# Shaping a minibinder against a chemotaxis protein

The target is a methyl-accepting chemotaxis protein from Pseudomonadota, possibly just one domain of it: MLKLRQQAENARSAVHASESTEQLSIQGSSVLEQATTEINRVAGSVETSSGILSKLGDSSDQIGSIVNTISDIADQTNLLALNAAIEAARAGEMGRGFAVVADEVRKLAERTSQSTGEISGIVKSIQDDSRSAIEAMRQMQELAGNSLQLADQARDAIQEIRSGARDVVQVVKEVSELLQQS

The starting design was a minibinder of 63 residues: MDFKKKIKKNIKKNKKWEFLLKKADDALSEIGALTDEQNKELKKIADNIKEYIENNKKLAKIL

Modelled complex:
């Protein structure tokens, strides 16, 4: 009498627990699906950002080339001004006005060369930062992929939980039917 | 039909699920894909599975 009542209560408890677990499994699947959607959005943003950073790198390379050309022009201008200053000195008093202009052109070329040097440093920093950001994006893509795989494995396991919950209910039903037939 | 074998199989499935859910929760939390509310919900589900495993162990003993 006591053992039969205990067995019936254990069976009833197992059915209730199975029904509760199946309902919670549906909720768990929904949470994991929502998380998967967010991870896919992160992956899309990473891909877009990598493209923007690649274009930034390309533009910085182009600016670097232009700055090199301006630096060469400044160096040539400095040399021309030096030559003009030499010829002005050779002309003596007649060349004094020419010498002042030549010296001002030399100073302008030197300032231009200094400015291009500073720009070249900034361009190098932009190039380095762009490369570092692209590597960070690659690492985020790897982390997103790993998280998607774990979420997918957990979602597949939820299907097994639902199947197992139904099996428990069916076992209790079949045992009950066998007891009635005897 | 081996009812006890079916229940023991279900216990194994739920133990594997509990492990995977905890790993998934940790990974998803780290990447920031879960809200605090969603994290609490997954932990509640993990606690339910632990209790369900114990219920299934009791059922297997009487079969």

The site lay along the target's helices, roughly from Gln7 to Ile39 and from Met140 to Leu178. The binder's first helix ran mainly along the later stretch and its second along the earlier one, over a surface of alanines, valines, leucines and isoleucines interspersed with polar residues. All structures and outcomes here were computed, and none was tested by experiment.

Each round edited the parent, meaning the best design up to that point, and was judged against it.

## 1. L20K

Lysine in place of Leu20, in the binder's first helix, was predicted to bind worse. Both side chains rested on the target's Gln153, and the binder's Leu59 even picked up contacts with target Ala14 and Val172. The contacts did not explain the loss, though a flexible, charged chain may cover this spot less well than leucine. Leu20 stayed.

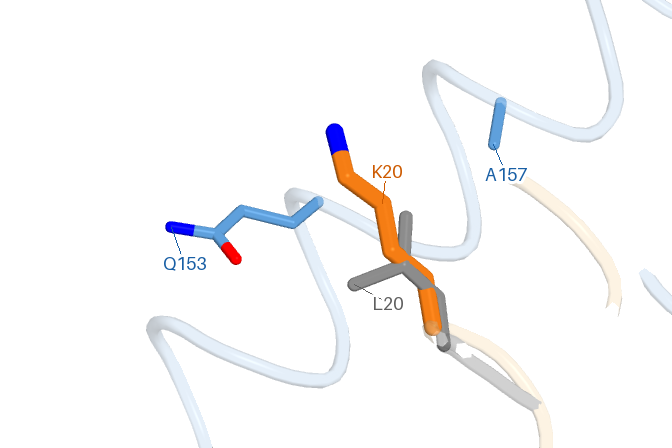
L20K is shown beside target Gln153 and Ala157, with the old side chain in gray, the new one in orange and the target's residues in blue. Each close-up shows one of several predicted models, with close polar atoms joined by dashes; the text follows the consensus of the predictions, so the two can differ.

## 2. I62S

Near the end of the second helix, I62S was expected to help. The isoleucine had leaned on the target's Gln7, whereas the serine formed a hydrogen bond with the target's Asn10. Both neighbors carry amides, so a small polar group probably suited them better than a hydrocarbon did. This design became the parent.

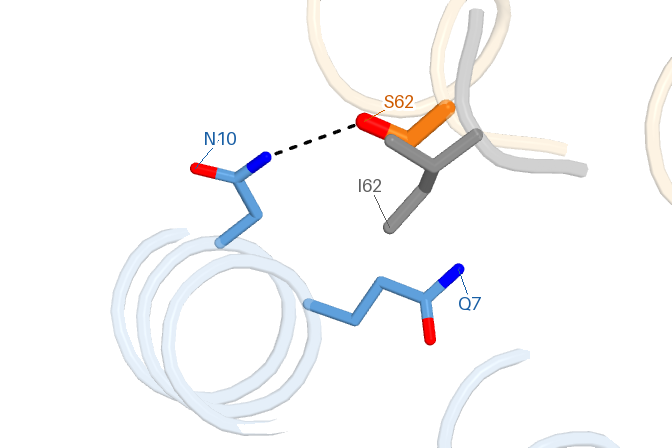
I62S is shown with target Gln7 and Asn10.

## 3. Y52F

The edit Y52F, in the second helix, was predicted to be strongly deleterious. The binder's tyrosine had lain against target Ala17, Ser18 and Thr21 and made a hydrogen bond to Ser18. With phenylalanine, the complex could no longer be modelled with confidence. These side chains differ only by a hydroxyl, which suggests that its hydrogen bond helped hold the binder in place. Tyr52 was retained.

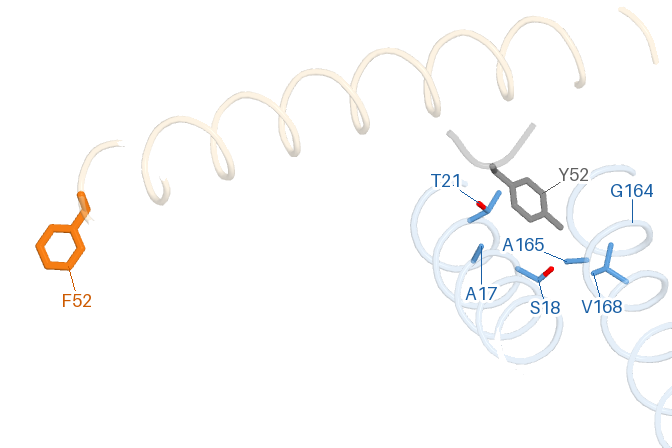
Y52F is laid onto the earlier design's pose, among target Ala17, Ser18, Thr21, Gly164, Ala165 and Val168.

## 4. L59I

Further along that helix, L59I was expected to hurt badly. The leucine had only grazed target Ala14, Val168 and Val172, yet its isomer left no reliable binding arrangement. Such light contacts hardly accounted for so large a change. Isoleucine branches closer to the backbone and may have fitted the space, or the helix, less comfortably. The parent kept leucine.

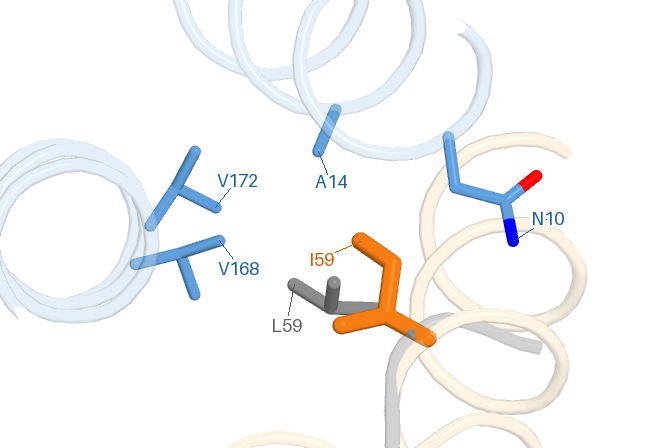
L59I is shown with target Asn10, Ala14, Val168 and Val172.

## 5. K13R

With K13R in the first helix, the design was predicted to bind better. In the parent, the lysine lay against the target's Glu160. Arginine preserved that contact and added a salt bridge to the target's Asp167. Its longer reach and broad charged tip plausibly suited these acidic neighbors, and the edit was carried forward.

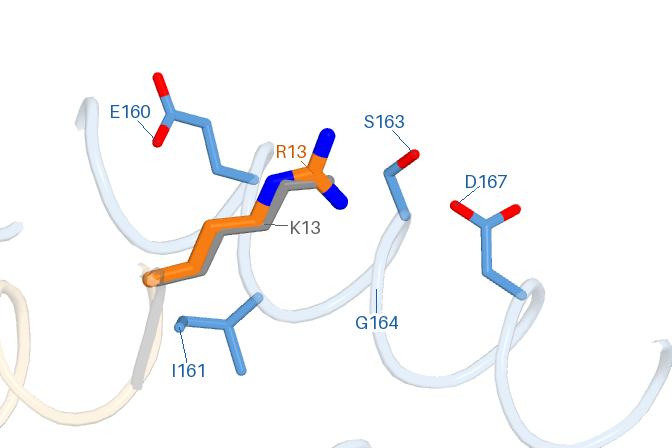
K13R is shown with target Glu160, Ile161, Gly164 and Asp167.

## 6. W17A

One helical turn along, W17A was predicted to be beneficial. The tryptophan had touched target Ser25, Ala154, Ala157, Ile158 and Ile161, and hydrogen-bonded to the backbone of Ala154. Alanine reached only Ala157 and Ile161, and the binder's Asn14 lost its contact with Ile161.

Other contacts appeared, however: binder Arg13 met target Gly164, binder Leu21 met target Ile158, and binder Ile45 met target Gln27. Removing the bulky ring may have let the helices settle more snugly, a reminder that a side chain can touch a great deal without fitting well. Ala17 joined the parent.

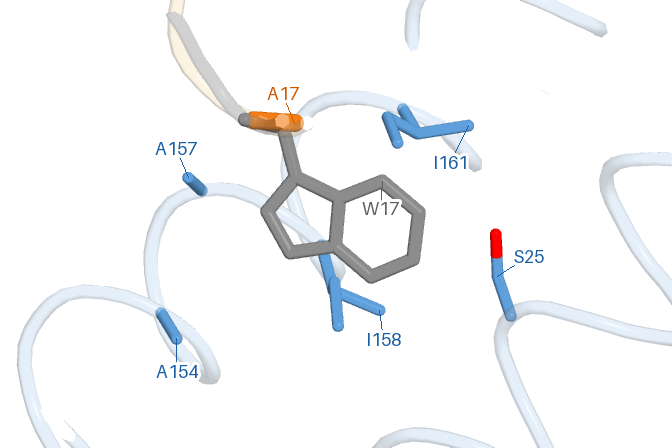
W17A is shown with target Ser25, Ala154, Ala157, Ile158 and Ile161.

## 7. K58Q

Late in the second helix, K58Q was predicted to be neutral. Lysine and glutamine both just brushed the target's Asn10, so the positive charge seemed to contribute little. The parent was unchanged.

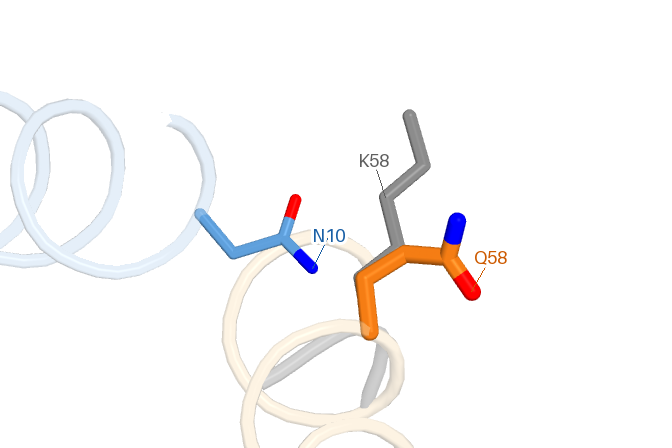
K58Q is shown beside target Asn10.

## 8. L20R

Arginine at the binder's position 20 was expected to hurt. It kept leucine's contacts with target Gln153 and Ala154 and added a hydrogen bond to Gln153, while binder Asn48 gained one to target Ser20. But binder Asn10 came away from target Val168, and binder Arg13 from target Glu160 and Gly164.

Together with the lysine result, this suggested that a compact, nonpolar side chain seated the first helix better than a long, charged one. Leu20 remained.

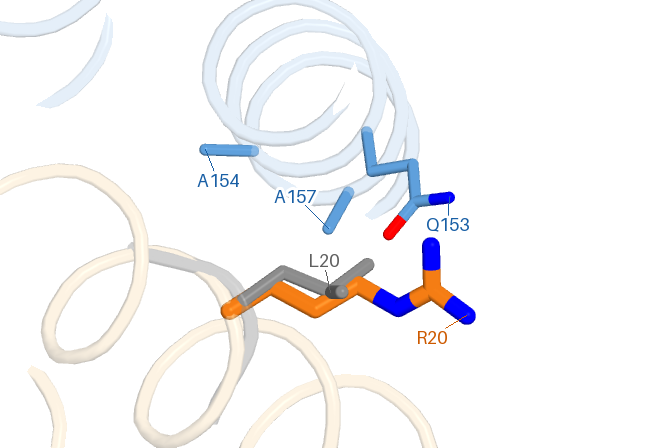
L20R is shown with target Gln153, Ala154 and Ala157.

## 9. I45L

In the middle of the second helix, I45L was expected to make no real difference. Isoleucine had touched target Leu24 and Gln27; leucine touched Leu24, Ser25 and Ile158. Meanwhile, binder Leu21 lost target Ile158, binder Asn14 regained target Ile161, and binder Leu42 reached target Gly28 and Leu32. The packing was apparently rearranged without net benefit, and Ile45 stayed.

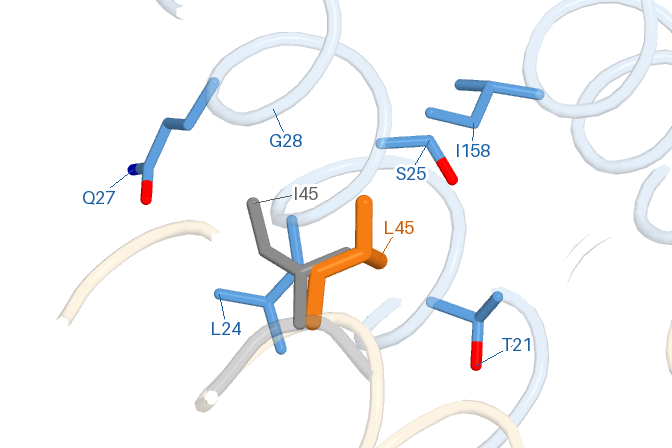
I45L is shown with target Thr21, Leu24, Ser25, Gln27, Gly28 and Ile158.

## 10. E41F

The design carrying E41F, also in the second helix, was predicted to bind about as well as the parent. Glutamate had rested on target Val31, and the ring extended that contact to Leu24 and Gln27. Binder Ala33 gained target Ala35, while binder Ile45 lost target Gln27. The ring may partly have taken over surface that was already covered, and it was not adopted.

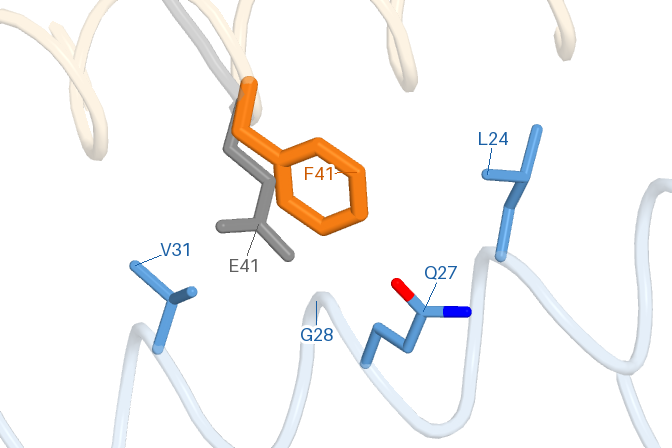
E41F is shown with target Leu24, Gln27, Gly28 and Val31.

## 11. K58E

Reversing a charge with K58E was predicted to be neutral. Like the binder's lysine, glutamate only skimmed the target's Asn10. Positive, uncharged and negative side chains had now fared alike, as one would expect at the fringe of an interface. Lys58 was left in place.

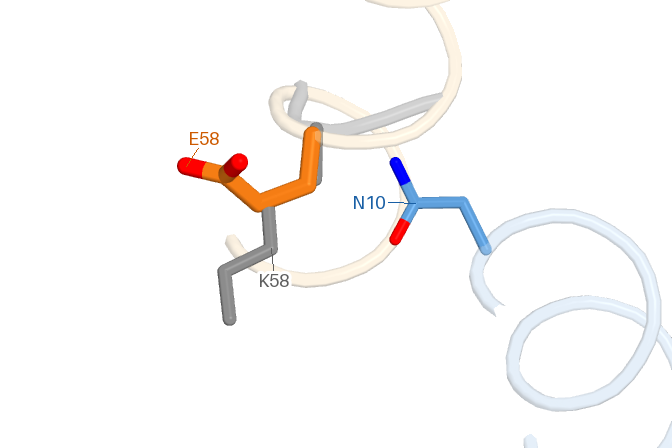
K58E is shown beside target Asn10.

## 12. L59E

Next door, L59E was predicted to be deleterious. Leucine had lightly touched target Asn10, Ala11, Ala14, Val168 and Val172; glutamate brushed only Asn10, Ala14 and Val172. Binder Ile7 also lost target Val168, binder Asn55 lost target Ala14, and binder Ser62 lost its backbone hydrogen bond to target Gln7.

A charge was probably unwelcome among these mostly nonpolar residues. Since isoleucine had also done poorly, leucine's shape seemed to matter as well as its greasiness. Leu59 was kept.

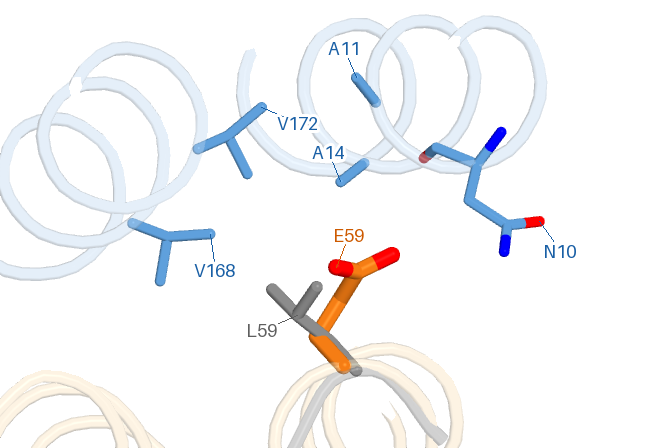
L59E is shown with target Asn10, Ala11, Ala14, Val168 and Val172.

## 13. E41Q

E41Q was expected neither to help nor to hurt. The binder's glutamine lay on target Val31 just as glutamate had. With phenylalanine also tolerated, this contact appeared to need no particular charge. The parent retained Glu41.

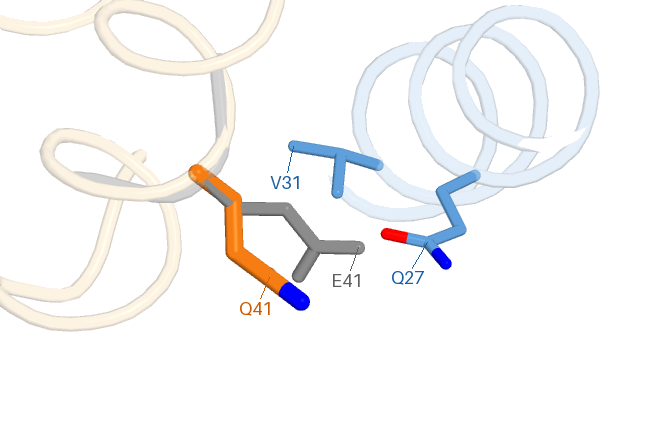
E41Q is shown with target Gln27 and Val31.

## 14. N56Q

Lengthening a second-helix amide with N56Q was predicted to be neutral. Either side chain made only glancing contact with target Val168, and the loss of binder Asn55's contact with target Ala14 had no evident cost. The extra length found no new partner, and Asn56 stayed.

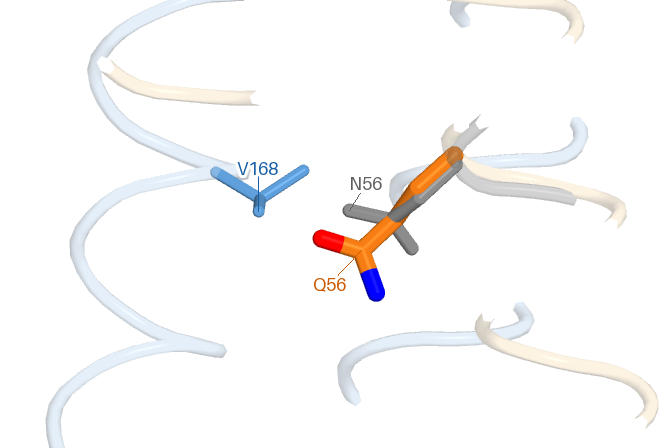
N56Q is shown beside target Val168.

## 15. K23A

After K23A in the first helix, predicted binding was essentially unchanged. Lysine had lain against target Leu150, which alanine scarcely reached. The binder's Ala24 also covered that leucine in the parent, perhaps making the long side chain dispensable. The edit was not carried forward.

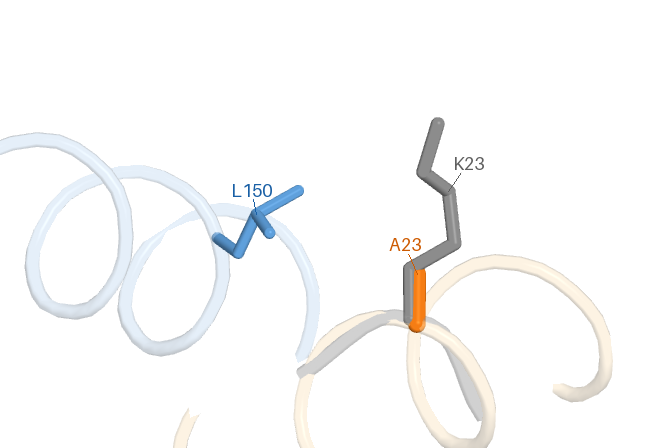
K23A is shown beside target Leu150.

## 16. F3M

Near the binder's N-terminus, F3M was predicted to bind much like the parent. Methionine kept phenylalanine's contacts with target Val171, Glu174 and Val175, but missed Leu178. Binder Leu63 lost target Val175, while binder Leu59 gained target Asn10. Either sizeable hydrophobic side chain seemed adequate here, and Phe3 remained.

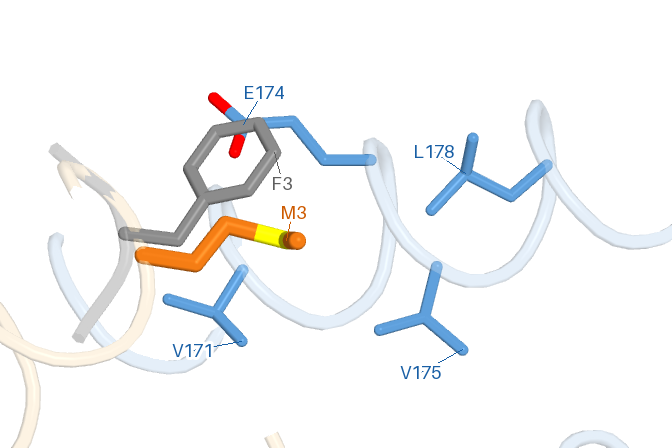
F3M is shown with target Val171, Glu174, Val175 and Leu178.

## What this target wants from a binder

The best design carried K13R+W17A+I62S. It had a confidently modelled interface and was predicted to bind far better than the start.

Its sequence was: MDFKKKIKKNIKRNKKAEFLLKKADDALSEIGALTDEQNKELKKIADNIKEYIENNKKLAKSL

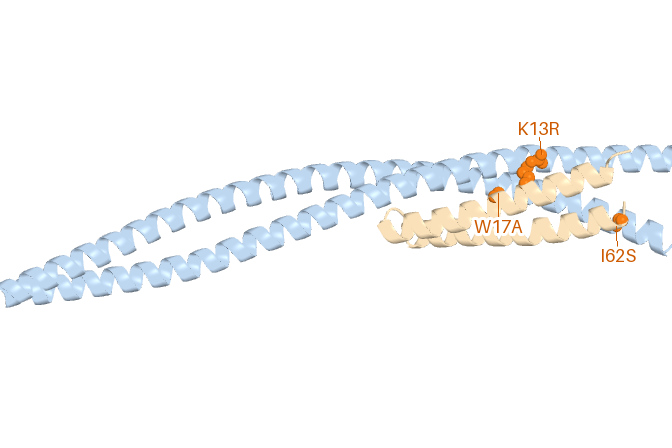
The whole final complex is shown with the target in pale blue, the binder in pale orange and the side chains that differ from the start as orange spheres.

On the binder's second helix, the predictions favored Tyr52, with its hydroxyl bonded to target Ser18, and leucine at 59, near the target's alanines and valines. They also favored a small polar residue at 62, beside target Gln7 and Asn10.

On the first helix, they favored alanine at 17 against target Ala157 and Ile161, leucine at 20 against target Gln153 and Ala154, and arginine at 13. In the final model that arginine lay against target Glu160 and Gly164 without the Asp167 salt bridge, so the bridge may not be its whole value.

Binder positions 3 and 45 accepted a similar hydrophobic residue, and 23, 41, 56 and 58 tolerated the edits tried. Other contacts went untested, including binder Leu28 on target Ala35 and Ile39, and binder Ile31 on target Leu143 and Ala144.

The predictions argued against tryptophan at binder position 17, long positive side chains at 20, glutamate or isoleucine at 59, and loss of the hydroxyl at 52. Overall, they favored side chains whose size and polarity matched their neighbors, while extra contact alone was no guarantee of improvement.